# Fitting a helical minibinder to a head-tail adaptor protein

Our target was a head-tail adaptor protein from Burkholderiales, or possibly one domain of it. The site was a patch of strands with hydrophobic side chains, bordered by loops carrying several charges.

Target sequence: MMRSGDFNRRITIQVKQAGQDDLGQPLTSWVDVAAGVPAYLLASTGREYVNSGEEISKAQVSMRIRWRTDVTAAMRVLYDGGIFNIEAVLPDYAGRRYVDLACSVGANHG

Starting binder, 66 residues: PPPSPEEYFQYLYYQLMRQYRRAEDAAANSDDDDDDDDDEELIEILNDMLIELIIRYIRFRRSQSQ

Computed backbone of the complex, before any changes:
């Protein structure tokens, strides 16, 4: 059960948009899909994971947001100067109350 | 020689993750409601500390590549 107080952080969700500069050269940029989205961020402990010495370079964060259908794994999240890759989008199909974004630190592709 | 920034982040992450897992295990096994409240508060604190550390690590990596 979600409560509004649990969504105490604000994230920005972006998608990569292909385009061209004035010279016709390929140009890619990140554009906002949604800004200021209330989210609950949870560092993944992975009780199913057997790695007791898990590396921070492989850290994962679950980001729970209210239900929406326009977020894909091709998008990224900005939060507090950090960039997170979306590895999976996990909707609550049964209740349609939230969507969980499985995010990673991963290599930052700008 | 002093630890590199990468080693510093890794050490803190490892220690916080261990404490977080321990707190989760304690909450799952508690028979006392008062103990459950303390464990849940600790879990929330450790989660916030982990999130902050991860963000600082991402910022650090960005500064190294730019």
């Amino acid at each position: 059960m979600m409560r509004s107080g649990d969504f105490n952080r604000r994230i920005t969700i972006q998608v990569k948009q292909a385009g061209q500069d004035d010279l016709g050269q390929p140009l890619t940029s990140w554009v906002d899909v949604a800004a200021g989205v209330p989210a609950y961020l949870l560092a993944s402990t992975g009780r199913e994971y057997v790695n007791s010495g898990e590396e921070i370079s492989k850290a994962q964060v679950s980001m729970r947001i209210r239900w929406r259908t326009d977020v894909t794994a091709a998008m990224r999240v900005l939060y507090d100067g950090g960039i997170f890759n979306i590895e999976a989008v996990l909707p609550d199909y049964a209740g349609r109350r939230y969507v969980d974004l499985a995010c990673s630190v991963g290599a930052n592709h700008g | 020689p002093p630890p590199s920034p990468e080693e510093y982040f890794q050490y803190l992450y490892y220690q916080l993750m261990r404490q977080y897992r321990r707190a989760e295990d304690a909450a799952a096994n508690s028979d006392d409601d008062d103990d459950d409240d303390d464990d849940e508060e600790l879990i929330e604190i450790l989660n916030d500390m982990l999130i902050e550390l991860i963000i600082r690590y991402i910022r650090f990596r960005r500064s190294q590549s730019q």

All the structures and outcomes you will meet here came from computation, and none was measured in a laboratory.

The binder began with two helices on the target. Helix 1 lay along the target loop around E54 and I56, while helix 2 crossed the strands toward the loop holding target D80 and G81. A script chose the changes, and each design was compared with its parent, the best design up to that point.

## Helix 1 and the neighbouring face of helix 2

Let's begin with F9Q/Y13R. Binder F9 only grazed target I56, while Y13 rested against target E54, E55, I56 and A59. The pair was predicted to weaken binding greatly, and no reliable pose emerged. Arginine might seem a good match for those glutamates, but losing two aromatic rings probably cost too much packing.

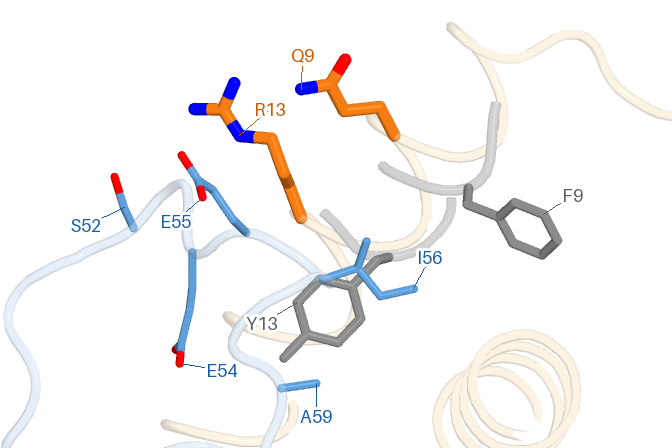
Y13R and F9Q laid onto the parent's pose near target E54, E55, I56 and A59, with old side chains gray, new ones orange and target residues blue. Dashes in these pictures mark polar contacts in a single prediction; the text goes by what most predictions agree on, which may be fewer bonds.

Y13F/R61Y removed the hydroxyl from that same tyrosine and replaced an arginine that brushed target S57 and A107. Predicted binding fell sharply. F13 kept the tyrosine's neighbours, but Y61 found no lasting partner, the pose shifted, and binder Y57 left target V105. With the packing at 13 intact, suspicion fell on R61Y.

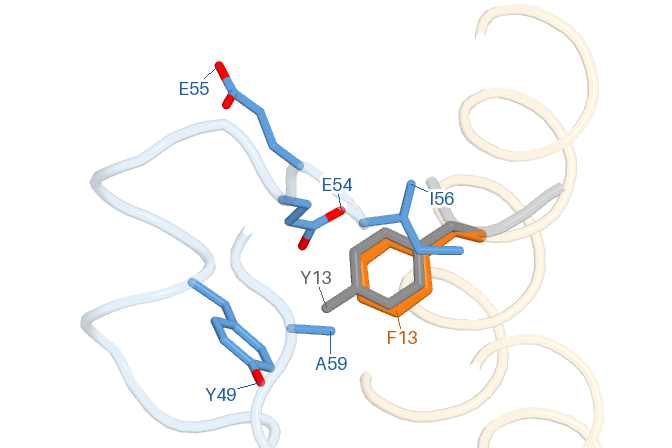
Y13F beside target E54, E55, I56 and A59.

Next came Y14P/I54L/Y57E. Binder Y14 had no stable contact, I54 sat on target A59, V61 and F84, and Y57 on target I56, S57 and V105. This design was predicted to bind far more weakly and had no dependable pose. Proline disrupts helices, leucine alters the fit, and glutamate suits hydrophobic neighbours poorly, so any of them could have been responsible.

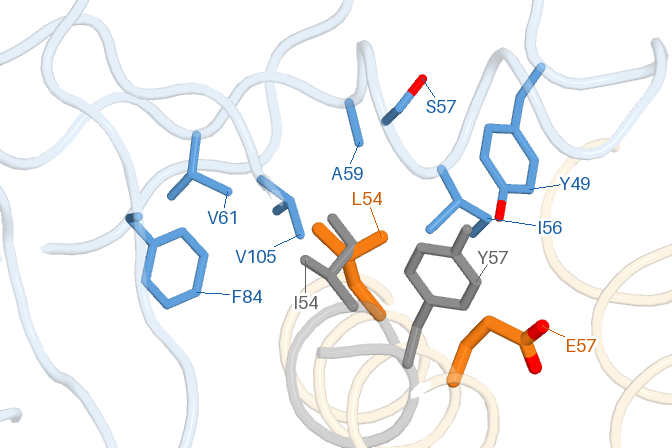
I54L and Y57E near target I56, A59, V61, F84 and V105.

In Q10E/Y13F/E24K, the phenylalanine was joined by changes to two polar residues. Binder Q10 hydrogen-bonded to the backbone of target E54 and I56 and touched E55, and binder E24 hydrogen-bonded to target T45. The prediction was much weaker binding, with the pose left uncertain. Glutamate cannot donate hydrogen bonds as glutamine does, and it may also have been repelled by the acidic loop.

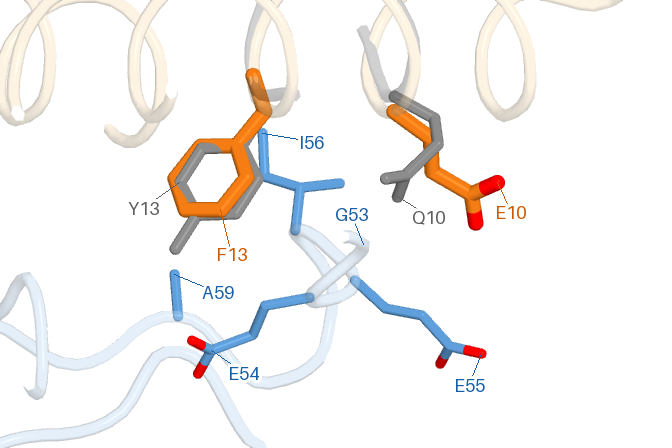
Y13F and Q10E laid onto the parent's pose beside target E54, E55 and I56.

Y13F/D48S/I55A reached into helix 2, where D48 formed a salt bridge with target R9 and I55 leaned on target Y79, D80 and F84. Predicted binding hardly moved, so the parent stayed. F13 packed as before, S48 hydrogen-bonded to target R9, and both A55 and binder I51 touched target Y79. The surviving contacts apparently covered for the smaller side chains.

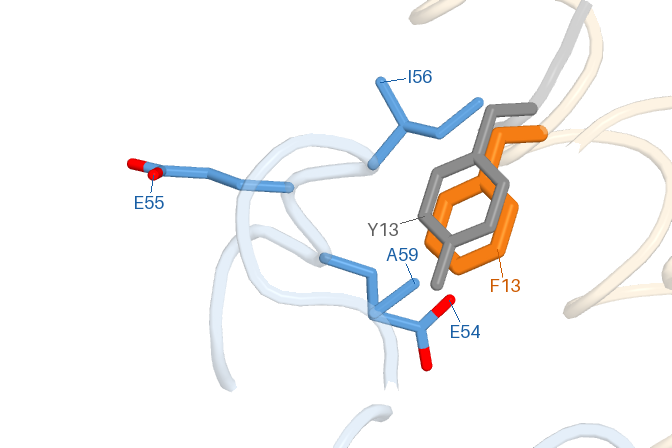
Y13F against target E54, E55, I56 and A59.

What about Q10L/R61E? It replaced both the glutamine bonded to the target's backbone and the arginine lightly touching target S57 and A107. The changes were predicted to weaken binding severely. The binder took a different pose, and neither new residue held onto the target. Leucine's inability to hydrogen-bond was a plausible cause, although position 61 had now featured in two displaced designs.

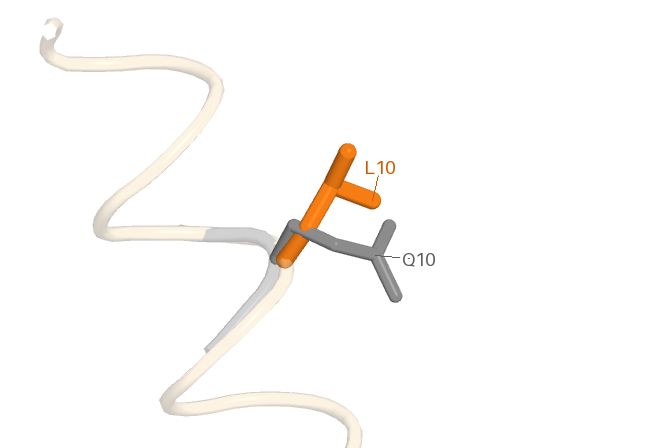
Q10L with the old binder laid onto the new pose, where no target residue is near enough to be drawn.

## The end of helix 2 and the central strands

D39F/R62Q paired a position away from the target with an arginine that touched target I83 and hydrogen-bonded to the backbone of target G81. It was predicted to strengthen binding and became the parent. F39 made no lasting contact, but Q62 bonded to the backbone of both target G81 and I83, and binder R21 gained a salt bridge with target E54. An amide can both donate and accept hydrogen bonds, which may suit this exposed backbone, though D39F could have contributed.

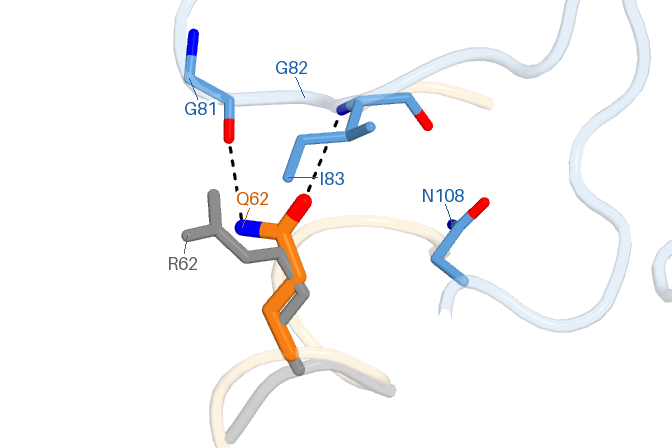
R62Q beside target G81, G82 and I83.

R21F/L53F/I54Y put rings in place of that newly bridged arginine, a leucine on target I56, and the isoleucine on target A59, V61 and F84. A large loss of binding was predicted, and no convincing pose remained. The rings may have crowded a closely fitted surface, and the salt bridge was no longer possible.

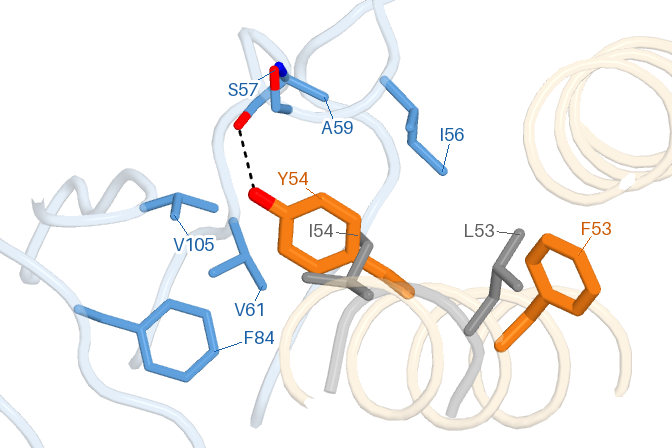
I54Y and L53F near target I56, A59, V61 and F84.

Then came Y20V/R21L/I51T. Binder Y20 lay on target T45, R21 paired with target E54, and I51 nestled among target R9, L41, A43 and V61. Binding was expected to be far weaker. V20 scarcely reached target T45, L21 moved against target G46, R47 and V50, and T51 kept only target L41 and a backbone bond to A43. Binder M17 and D25 found new partners, but these apparently could not offset the lost packing and salt bridge.

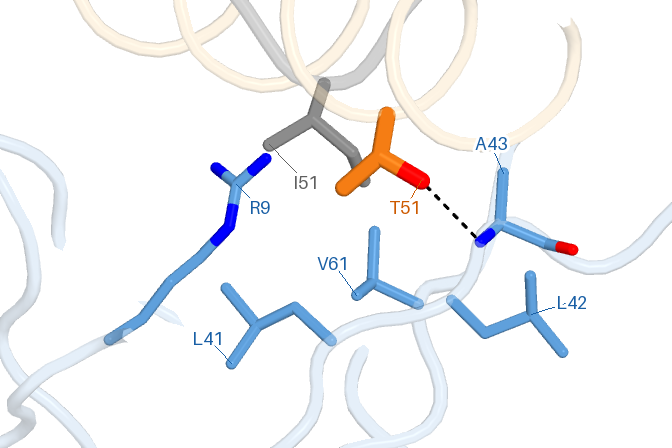
I51T among target R9, L41, L42, A43 and V61.

Y13F/D31E combined the ring on the target's acidic loop with a binder loop residue that had no regular partner. Predicted binding was essentially unchanged, and the parent was kept. F13 held the same contacts, E31 stayed free, and binder I51 added target L42. The tyrosine's hydroxyl looked dispensable.

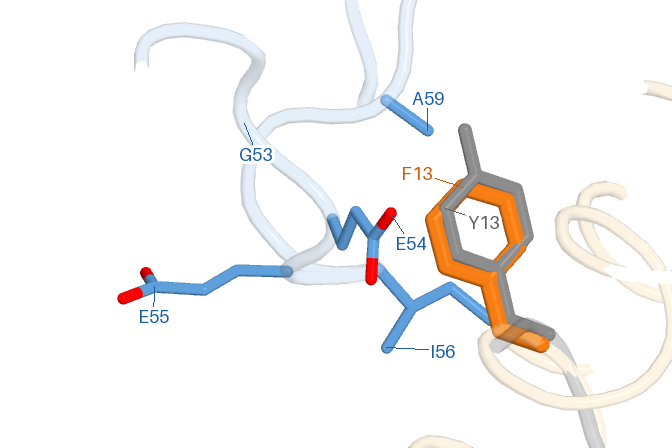
Y13F near target G53, E54, E55, I56 and A59.

S4T/D31E/I58V changed two loop residues clear of the target, along with an isoleucine resting on target G82, I83, F84 and V105. Stronger binding was predicted, so all three changes were carried forward. V58 kept the same neighbours, and T4 and E31 gained none. Valine may have fitted more comfortably, but the contacts did not explain the gain.

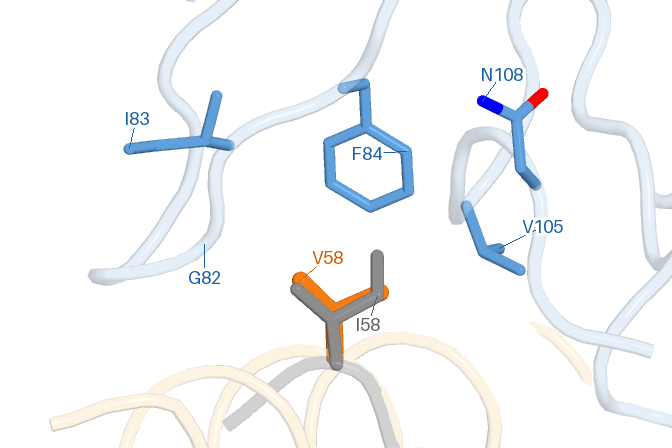
I58V against target G82, I83, F84 and V105.

## The polar rim and its hydrophobic neighbours

R21I/R59E removed two arginines. Binder R21 touched target V50 and paired with E54, while R59 touched target G81 and held D80 through a salt bridge and a backbone hydrogen bond. The design was predicted to weaken binding. I21 kept only target V50, and E59 merely skimmed the target D80 loop. The lost charge pairing was the likely cause, especially with a negative charge now near an aspartate.

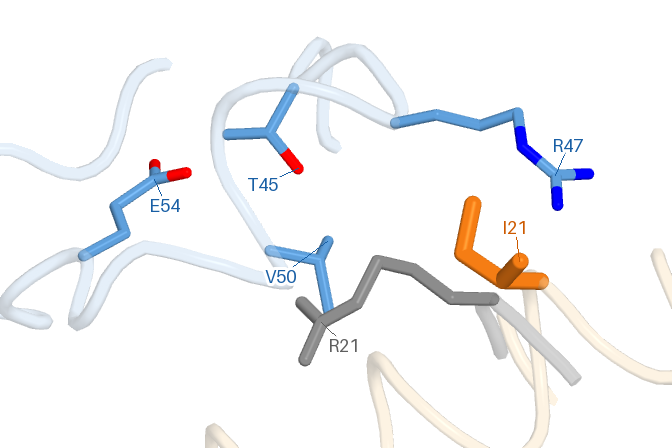
R21I near target R47, V50 and E54.

Now consider E52D/V58F/Q62E. Binder E52 paired with target R9 but lay close to the like charge of target D80. V58 sat on target G82, I83, F84 and V105, and Q62 bonded to the backbone of target G81 and I83. Predicted binding dropped steeply. D52 kept its salt bridge, but F58 lost target G82 and F84, E62 let go, and binder I54 also left target F84. Excess bulk at 58 and a missing donor at 62 were the likelier causes.

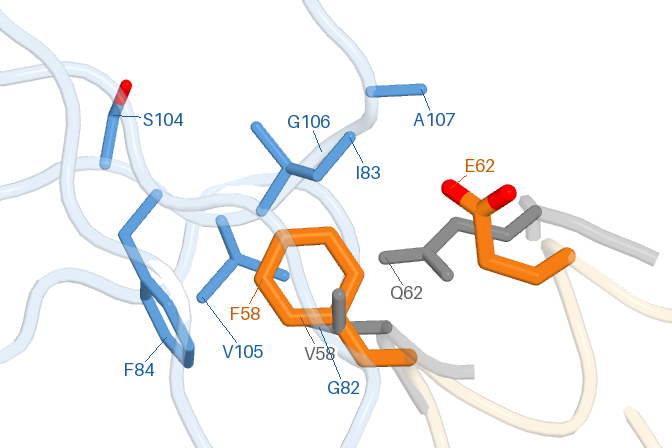
V58F and Q62E near target G82, I83, F84 and V105.

Y13F/D48N revisited the ring on the acidic loop and the aspartate paired with target R9. It made no real difference to predicted binding and was not kept. F13 packed as usual and N48 hydrogen-bonded to target R9, though binder I55 lost target F84. As with serine, a neutral polar group seemed sufficient at 48.

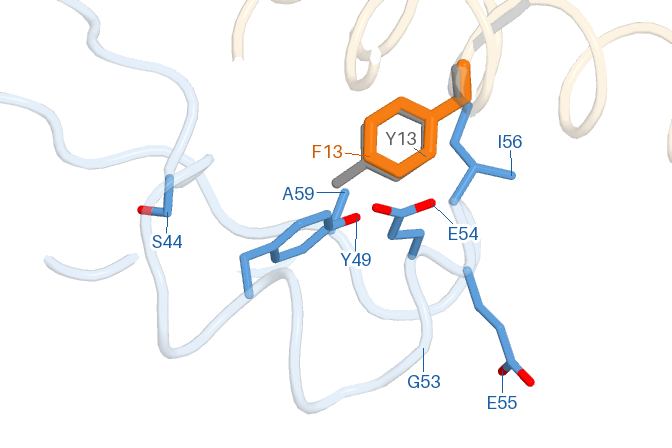
Y13F alongside target E54, E55, I56 and A59.

In R21K/D25E/Q62L, the old arginine touched target V50 and E54, the aspartate grazed target R47, and the glutamine held the backbone of target G81 and I83. Predicted binding stayed level, leaving the parent in place. K21 preserved the salt bridge, E25 had no steady partner, and L62 simply packed on target I83. So the hydrogen bonds at 62 were not essential, and glutamate's charge may have been the greater problem earlier.

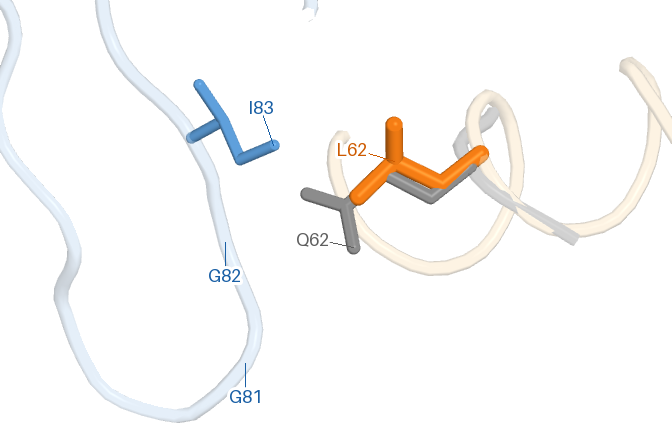
Q62L beside target G81, G82 and I83.

Q10N/E24K shortened the amide bonded to target E54 and I56, and reversed a charge that by now paired with target R47. The predicted affinity was about the same, and again the parent stood. N10 still bonded to the backbone of target I56, binder F9 settled against that residue, and K24 made no contact. This pointed back to Q10E as the likelier trouble in Q10E/Y13F/E24K.

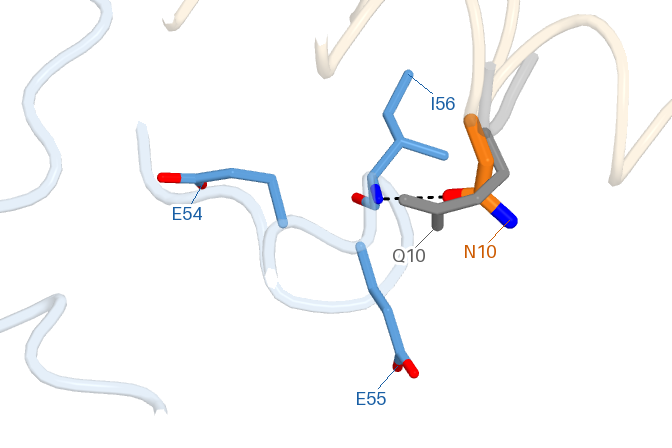
Q10N next to target E54, E55 and I56.

L53K/V58T replaced the leucine on target I56 and the valine on target G82, I83, F84 and V105. It was predicted to weaken binding drastically, with no trustworthy pose. Threonine is about the size of valine, so adding polarity to hydrophobic contacts, at either position or both, was the probable cause.

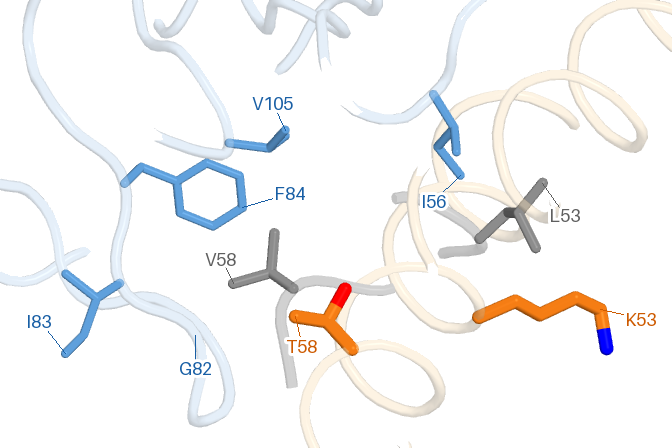
V58T and L53K laid onto the parent's pose near target I56, G82, F84 and V105.

D36R/E52D changed an aspartate with no stable target contact and the glutamate lying between target R9 and D80. The pair was predicted to strengthen binding and became the parent. R36 stayed off the target, while D52 kept the bridge to target R9 and no longer sat close to D80. Shortening the side chain may have eased repulsion, although D36R might also have helped by breaking up the binder's long acidic stretch.

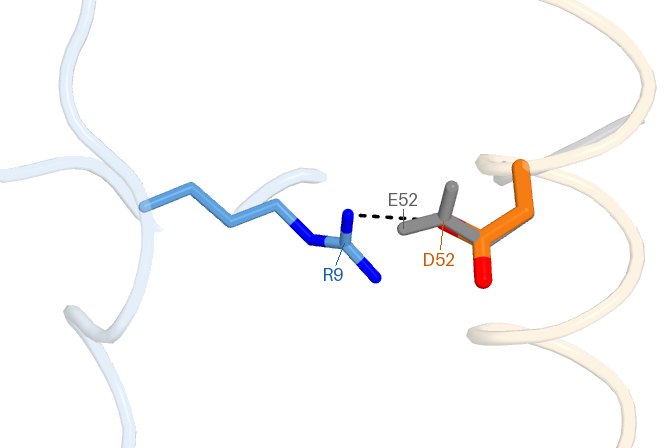
E52D with target R9.

## The whole interface

That design was the best overall. It carried S4T/D31E/D36R/D39F/E52D/I58V/R62Q, had a confidently modelled interface, and was predicted to bind far more strongly than the starting binder.

Final binder: PPPTPEEYFQYLYYQLMRQYRRAEDAAANSEDDDDRDDFEELIEILNDMLIDLIIRYVRFRQSQSQ

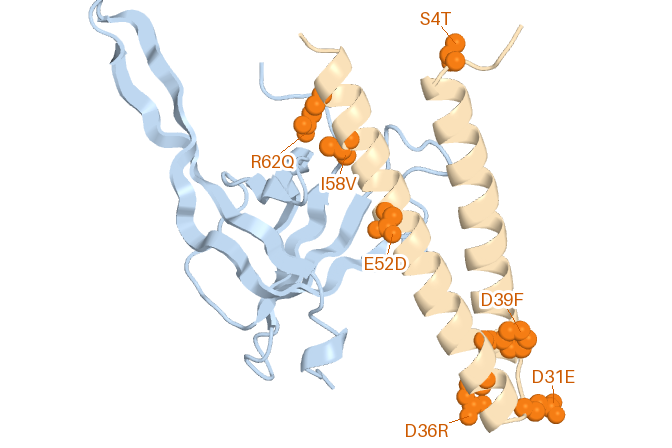
The final complex, with the target pale blue, the binder pale orange and the side chains that differ from the start as orange spheres.

So what did this target want? Since the changes came in groups, each preference is an inference. The predictions favored a hydrophobic face on helix 2, with binder I51 and I54 over target V61 and its neighbours, L53 and Y57 against target I56, and a compact valine at 58 on target F84 and V105. On helix 1 they favored an aromatic ring at 13 and an amide at 10 to meet the loop's backbone.

Around the rim, they favored positive side chains at binder 21 and 59, facing target E54 and D80, and a short acid at 52, facing target R9. Binder N47 held the backbone of target L41 and A43 but was never varied. Position 48 tolerated neutral polar residues, 55 tolerated alanine, and 62 accepted glutamine or leucine.

The predictions argued against polar groups or extra bulk in the hydrophobic face, proline within a helix, and replacing binder R61. They also disfavored glutamate at binder 10, 59 or 62, close to the target's acidic side chains and exposed backbone.